The surface this nanobody covers on its target, a VOC family protein from Nocardioides, is a set of strands and flanking loops rich in methionine and tryptophan, with several acidic side chains alongside.

Target: METTAGTNAPATVSLGAVNVAAHDPEGLAAFWSTVLGAPSTSPMPGLVILPATPGGFGMMFMPRTDESGSTLHLDLTVPWGSRAAEVERLLAAGAEHRWDVLDEVPWVRWTTLADPEGNLFCLGEHPPGEPTA

Starting nanobody: DVQLQESGGGSVQAGGSLTLSCTASGLMIQPIYNGWYRQAPGKERELIATILMNHRRQYKDSVQGRFIITRDNTGDNTKSTVTLQMNRLKPEDTAVYYCNTADYSSGPSTWGQGTRVTVSS

Here is the predicted structure of the unmutated complex.
């Protein structure tokens, strides 16, 4: 838990994961697994995850459902307790709120936003000490 | 969009059991979670059980050990059934029960009508 001086400074935002919509999630994940030298796992058919790349972020490959939509989606991480304030700051900067998932996944609370061109991204905060798997 | 339908509610005496079902129709691409919620008269809807895409199950303390969430995944996610087995029911479990799901691209599904459970003492 952090009590920070963040009211006068930007919150620390880090890249948690890159989510990729793909026509062939298994094939594309295999390509990136080879490029990055990172292992993959498939928790269910049609979904492949690289949980830990050398850059310290994850990747998720999922079926593409919309030929006209964005294929990439950033999962950004902010300090625990700072998500709501960061959402307000990003809305003031031109982001659009889409939805919240706050209680259903025990290791993360997040808000999905759209940037000014409609590209989705997630702003997540992780409870200290909660395992992700 | 995914349509969800709750079923299996009814009246039961305290100590009894019921099994609720949540049936999805349409394509469910990447469920982050499937959840069961309940809303007692005059109260807010509360999350009581989840099953996550990594198969981890979570329960609210008031139902832990009595309720069991299960997901029947046929492998292609075009149809799925999520159940909530409710054992040793108490009058305090009386509520309308709802299921919900979410994926990364469309977010949480729309709430349905729910299924009513009444537990008499």
């Amino acid at each position: 838990m952090e009590t920070t001086a963040g009211t006068n400074a930007p919150a620390t935002v880090s890249l948690g994961a890159v989510n990729v919509a793909a026509h062939d999630p298994e094939g594309l994940a295999a390509f990136w697994s080879t490029v990055l030298g990172a292992p993959s796992t498939s928790p269910m058919p049609g979904l492949v995850i690289l949980p830990a790349t050398p850059g310290g972020f994850g990747m998720m490959f999922m079926p593409r459902t919309d030929e006209s939509g964005s294929t990439l989606h950033l999962d950004l991480t902010v300090p625990w307790g700072s998500r709501a304030a960061e959402v307000e700051r990003l809305l003031a900067a031109g982001a659009e709120h889409r939805w919240d998932v706050l209680d259903e996944v025990p290791w993360v609370r997040w808000t999905t936003l759209a940037d000014p061109e409609g590209n989705l991204f997630c702003l997540g905060e992780h409870p200290p000490g909660e395992p992700t798997a | 969009d995914v349509q969800l339908q709750e079923s299996g509610g009814g009246s039961v005496q305290a100590g009894g059991s019921l099994t609720l079902s949540c049936t999805a129709s349409g394509l469910m691409i990447q469920p982050i979670y499937n959840g069961w919620y309940r809303q007692a008269p005059g109260k807010e809807r509360e999350l009581i059980a989840t099953i996550l895409m990594n198969h981890r199950r979570q329960y609210k303390d008031s139902v832990q050990g009595r309720f069991i969430i299960t997901r029947d995944n046929t492998g292609d996610n075009t149809k799925s059934t999520v159940t909530l087995q409710m054992n040793r029911l108490k009058p305090e479990d009386t509520a309308v029960y709802y299921c919900n799901t979410a994926d990364y691209s469309s977010g949480p599904s729309t709430w349905g009508q729910g299924t009513r459970v009444t537990v008499s003492s």

All structures and binding effects here come from computation, not measurement. Numbering is sequential along each chain and follows no antibody scheme. Each variant is built on the baseline, meaning the best design so far.

Under L52→F and S106→G, the binder's predicted affinity moves downward. In CDR2, L52 rests against target V105, P106 and W107, while S106 in CDR3 only grazes target W99. The variant has no reliable pose, so I can only suggest that the ring fits poorly or that glycine loosens CDR3.

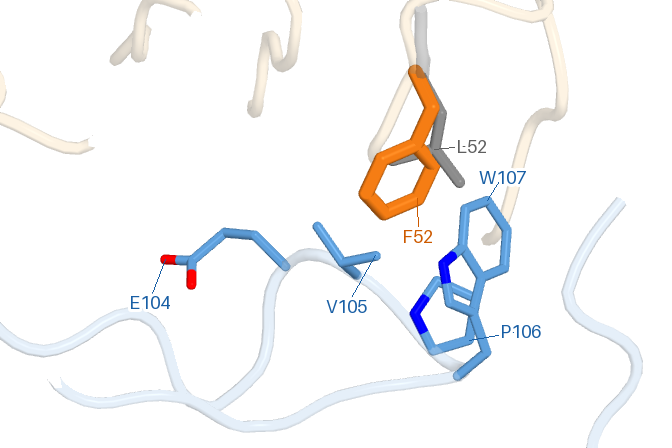
L52→F overlaid on the baseline pose, with the old side chain gray, the new one orange and target E104, V105, P106 and W107 blue. Throughout, dashed lines are the polar contacts of just the one model drawn; the text counts only contacts that most of the models share.

Once I32→L and L52→D are in the sequence, affinity is expected to be lower. I32 in CDR1 originally leans on target W110. The new contacts are uncertain, but putting a charge where L52 meets a nonpolar patch is a plausible cost.

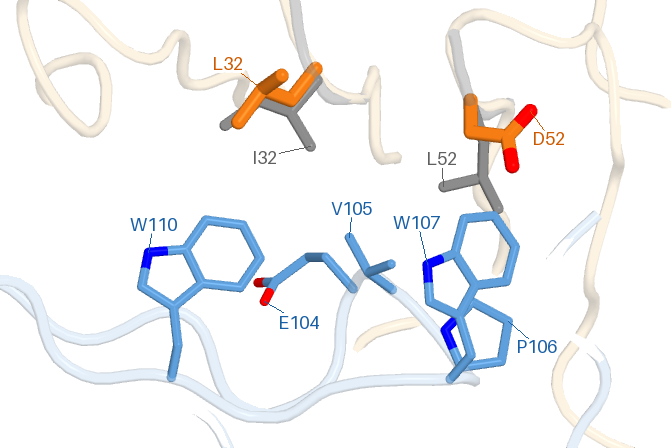
L52→D and I32→L overlaid on the baseline pose, near target V105, P106, W107 and W110.

Next are M53→F and G107→P. Predicted affinity: worsened. Binder M53 contacts target L47, and G107 skims target W99. Proline may restrict the CDR3 backbone, but without a dependable pose I cannot blame either mutation alone.

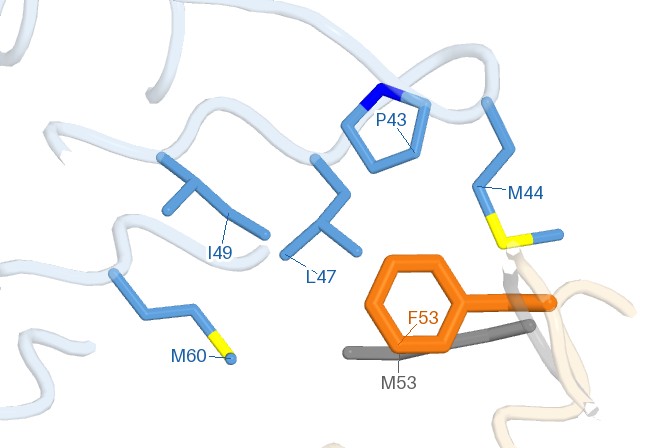
M53→F overlaid on the baseline pose, near target M44, L47, I49 and M60.

Under Q30→L and P108→K, modelled affinity drops. Binder Q30 hydrogen-bonds to the backbone of target G46 and touches P63, while binder P108 lies against target W99. The variant's placement is unclear, though a leucine side chain cannot supply that hydrogen bond.

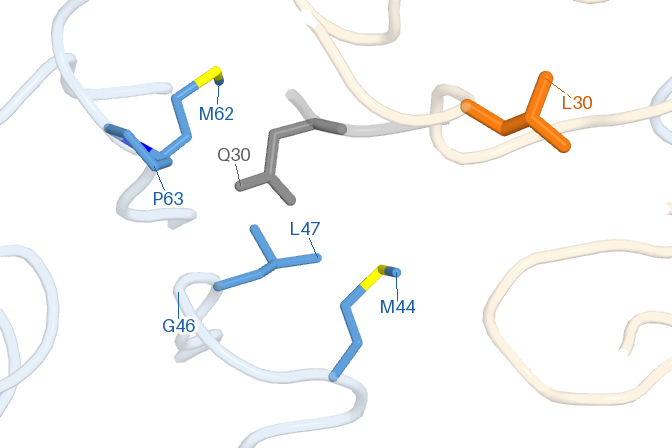
Q30→L overlaid on the baseline pose, near target M44, G46 and P63.

Once G107→V and P108→F are in, binding is predicted to be weaker. Both original residues sit by target W99. No convincing pose emerges, and two bulkier side chains may be more than this stretch of CDR3 accommodates.

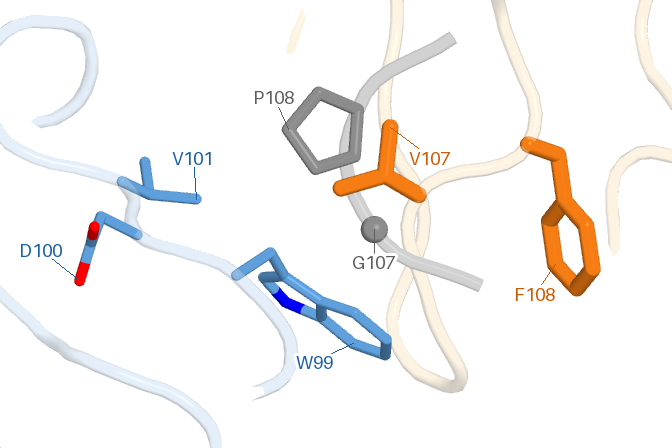
P108→F and G107→V overlaid on the baseline pose, near target W99, D100 and V101.

Now take Y104→I and S105→F. Computed affinity: reduced. Binder Y104 spans target M60, M62 and W110, and S105 brushes target W99 and L120. The shorter, branched isoleucine may cover that patch less well, although the new geometry is unreliable.

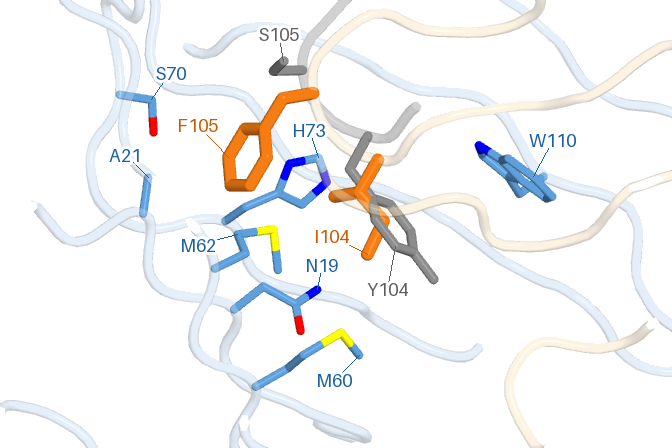
Y104→I and S105→F with target N19, M60, M62, H73 and W110.

Under I32→M and Y33→F, expected affinity falls. In the baseline, I32 meets target W110, and Y33 meets target V101 and E104. The replacements cannot be placed with confidence, but a floppier side chain or the loss of a hydroxyl near glutamate could matter.

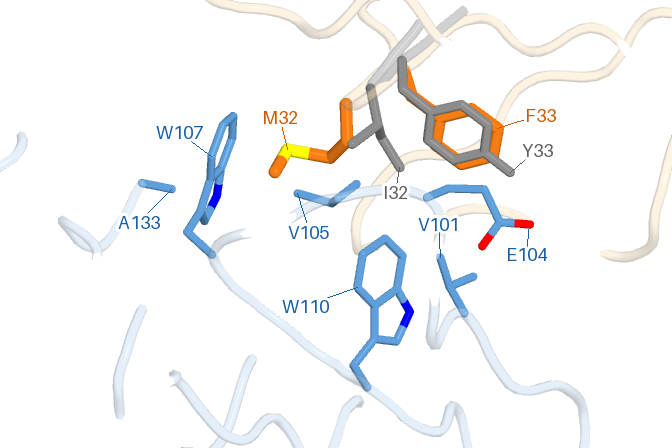
Y33→F and I32→M with target V101, E104, W107 and W110.

With Y104→L and S105→T in the sequence, predicted affinity is lower. Leucine keeps a nonpolar group where tyrosine met the target's methionines, yet no trustworthy pose results. Hydrophobicity alone seems insufficient, though threonine may share the blame.

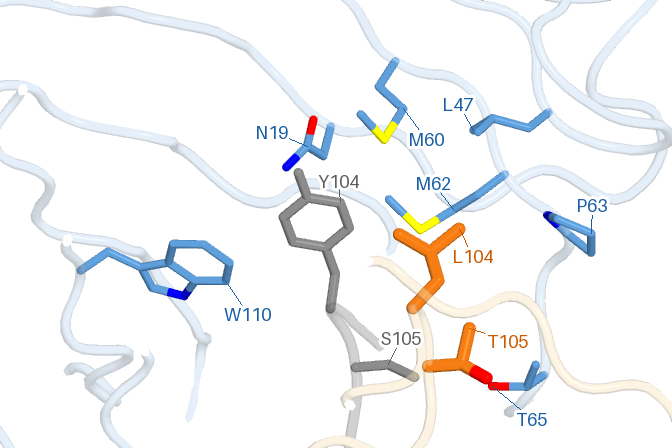
Y104→L and S105→T overlaid on the baseline pose, near target M60, M62 and W110.

Then come Q30→H and P108→I. Modelled affinity: worsened. These disturb the hydrogen bond donor for target G46 and the ring against target W99. The resulting contacts are unresolved; histidine may lack glutamine's reach, and isoleucine gives up proline's backbone constraint.

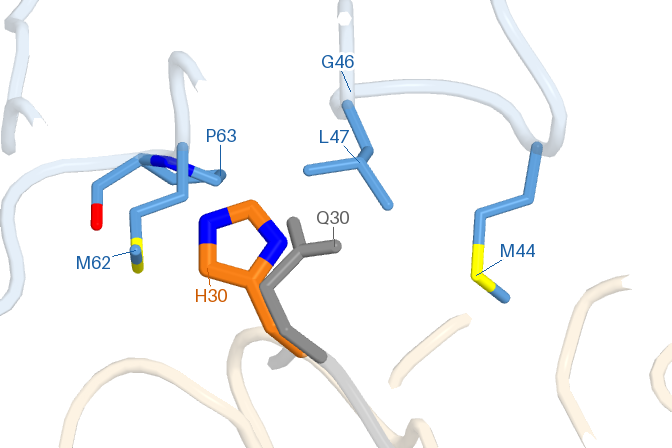
Q30→H overlaid on the baseline pose, near target M44, G46 and P63.

Under Y33→F and Y104→M, computed affinity moves downward. The binder gives up a hydroxyl near target E104 and a ring against target M60, M62 and W110. Either could be costly, and the pose is too uncertain to say which.

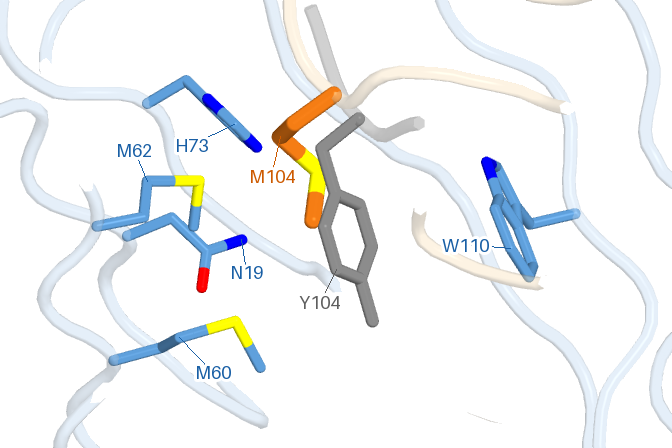
Y104→M with target N19, M60, M62, H73 and W110.

Once M53→Y and S109→R are in, affinity is predicted to be higher. Where methionine touched target L47, Y53 reaches target P43, M44 and W107, good partners for a broad aromatic ring. Binder Y104 also picks up target L47, and P108 picks up target V101. Position 109 makes no lasting contact before or after, so tyrosine is the likelier contributor, though it is not tested alone. The earlier loss with phenylalanine here could reflect its missing hydroxyl or the accompanying proline. Both mutations enter the baseline.

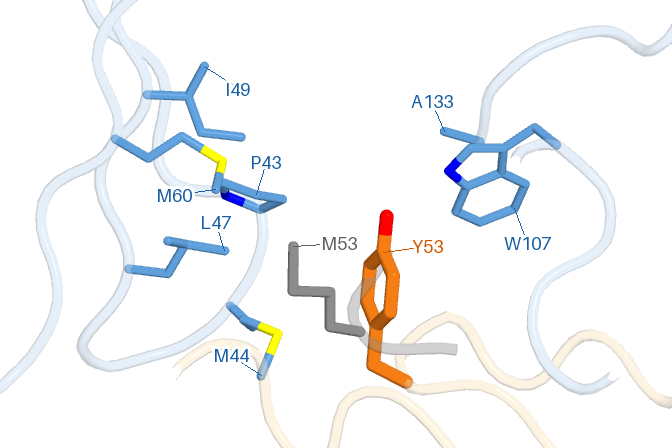
M53→Y with target P43, M44, L47 and W107.

Next are L52→I and Y104→L. Predicted affinity: much worse. Baseline L52 sits on target V105, P106 and W107, and Y104 now on target L47, M60 and M62. There is no credible new pose, but reshaping two packing sites together may explain so large a loss.

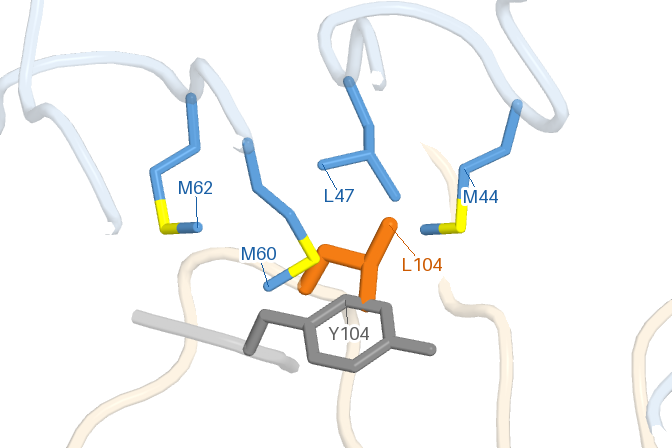
Y104→L overlaid on the baseline pose, near target M44, L47, M60 and M62.

Under I29→G and Q30→Y, modelled affinity declines. Glycine forfeits the contact I29 made with target P63. Q30 rests on target M44 in this baseline; tyrosine keeps that and adds P45, while binder M28 gains target T65. Those additions apparently fail to offset the lost isoleucine or a looser CDR1.

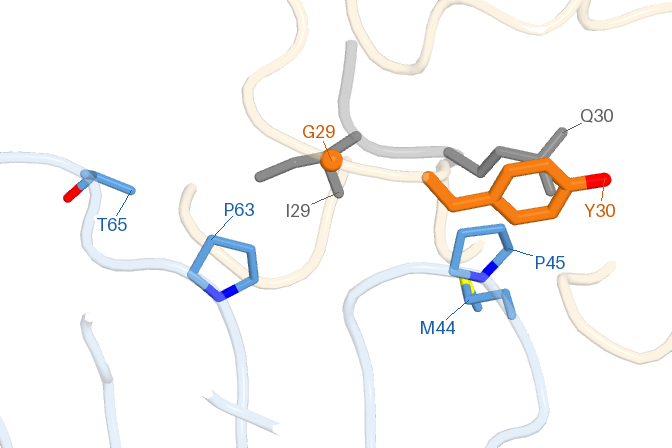
Q30→Y and I29→G with target M44, P45, P63 and T65.

With D103→S and S106→D in the binder, expected affinity is higher. Position 103 goes from no stable contact to grazing target W110, and 106 only brushes target W99 either way, so the direct contacts explain little. Elsewhere, I29 gains target T65, and Y104 gains packing on target W110 and a hydrogen bond to W107. Moving the negative charge may let CDR3 settle differently. Both mutations are carried forward.

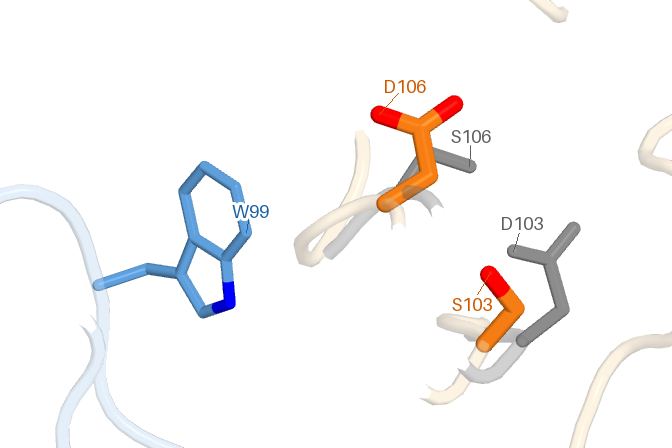
S106→D and D103→S with target W99.

Now take T50→N and N54→M. Computed affinity: sharply worsened. Binder T50 lies against target E104, and N54 lightly touches target W107. Swapping threonine's branched shape for an amide may disrupt the fit, but no reliable pose is available to explain the size of the drop.

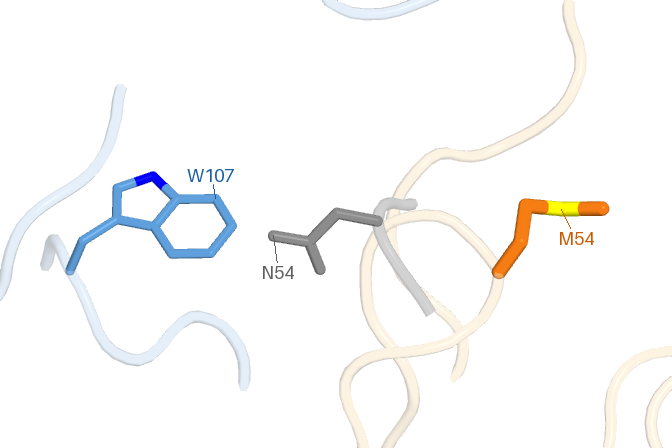
N54→M overlaid on the baseline pose, near target W107.

Under Y104→K and S105→Y, predicted affinity moves upward. Position 104 gives up target M60, W110 and the hydrogen bond to W107. Lysine keeps target M62, adds N19 and H73, and forms a salt bridge with D75, which the nonpolar replacements could not offer. S105 only skimmed target M62, H73 and W99, whereas Y105 nestles against target N19, V20, A21, M62 and H73 and hydrogen-bonds to the backbone of N19, A21 and T71.

Other binder residues adjust: I32 trades target V105 for M60, Y53 trades target M44 for L47 and I49, and I29 loses target T65. The new polar anchors probably outweigh the losses, but the two mutations cannot be credited separately. Both are kept.

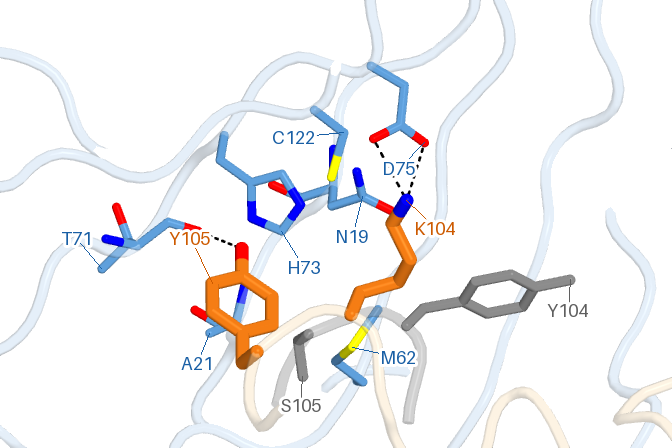
Y104→K and S105→Y with target N19, A21, M62, T71, H73 and D75.

The best design overall therefore carries M53→Y, D103→S, Y104→K, S105→Y, S106→D and S109→R. It is predicted to bind far better than the start, with moderate confidence in the modelled interface.

Final nanobody: DVQLQESGGGSVQAGGSLTLSCTASGLMIQPIYNGWYRQAPGKERELIATILYNHRRQYKDSVQGRFIITRDNTGDNTKSTVTLQMNRLKPEDTAVYYCNTASKYDGPRTWGQGTRVTVSS

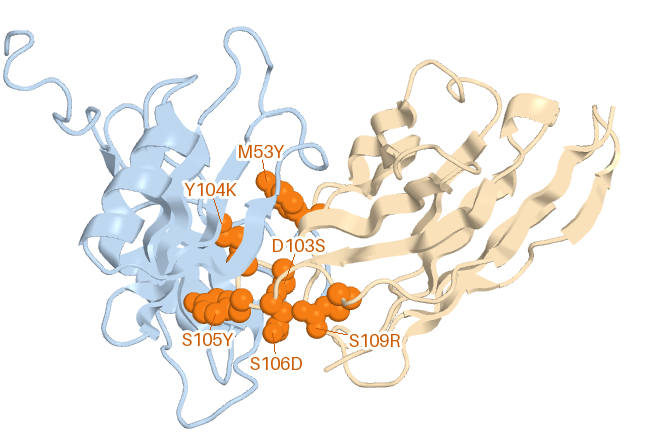
The final complex, with the target pale blue, the binder pale orange and side chains that differ from the start as orange spheres.

For this target, the predictions favor nonpolar packing combined with well-placed polar anchors. In CDR3, that means lysine at 104 reaching target D75, paired with tyrosine at 105 bonding to the target backbone, and proline retained at 108 against target W99. In CDR2, they favor leucine at 52 on the target's V105–W107 loop and tyrosine at 53 over target L47, I49, M60 and W107.

The favored design also keeps binder Y33, Y37, L47 and T50 around target E104, with Y37 supplying a hydrogen bond, and binder Q30, whose hydrogen bond ends up on the backbone of target P45. The changes to avoid, bearing in mind that each was tried as half of a pair, are purely nonpolar replacements at binder position 104, substitutions of L52, Q30 or T50, removal of the Y33 hydroxyl, and extra bulk at 107 and 108.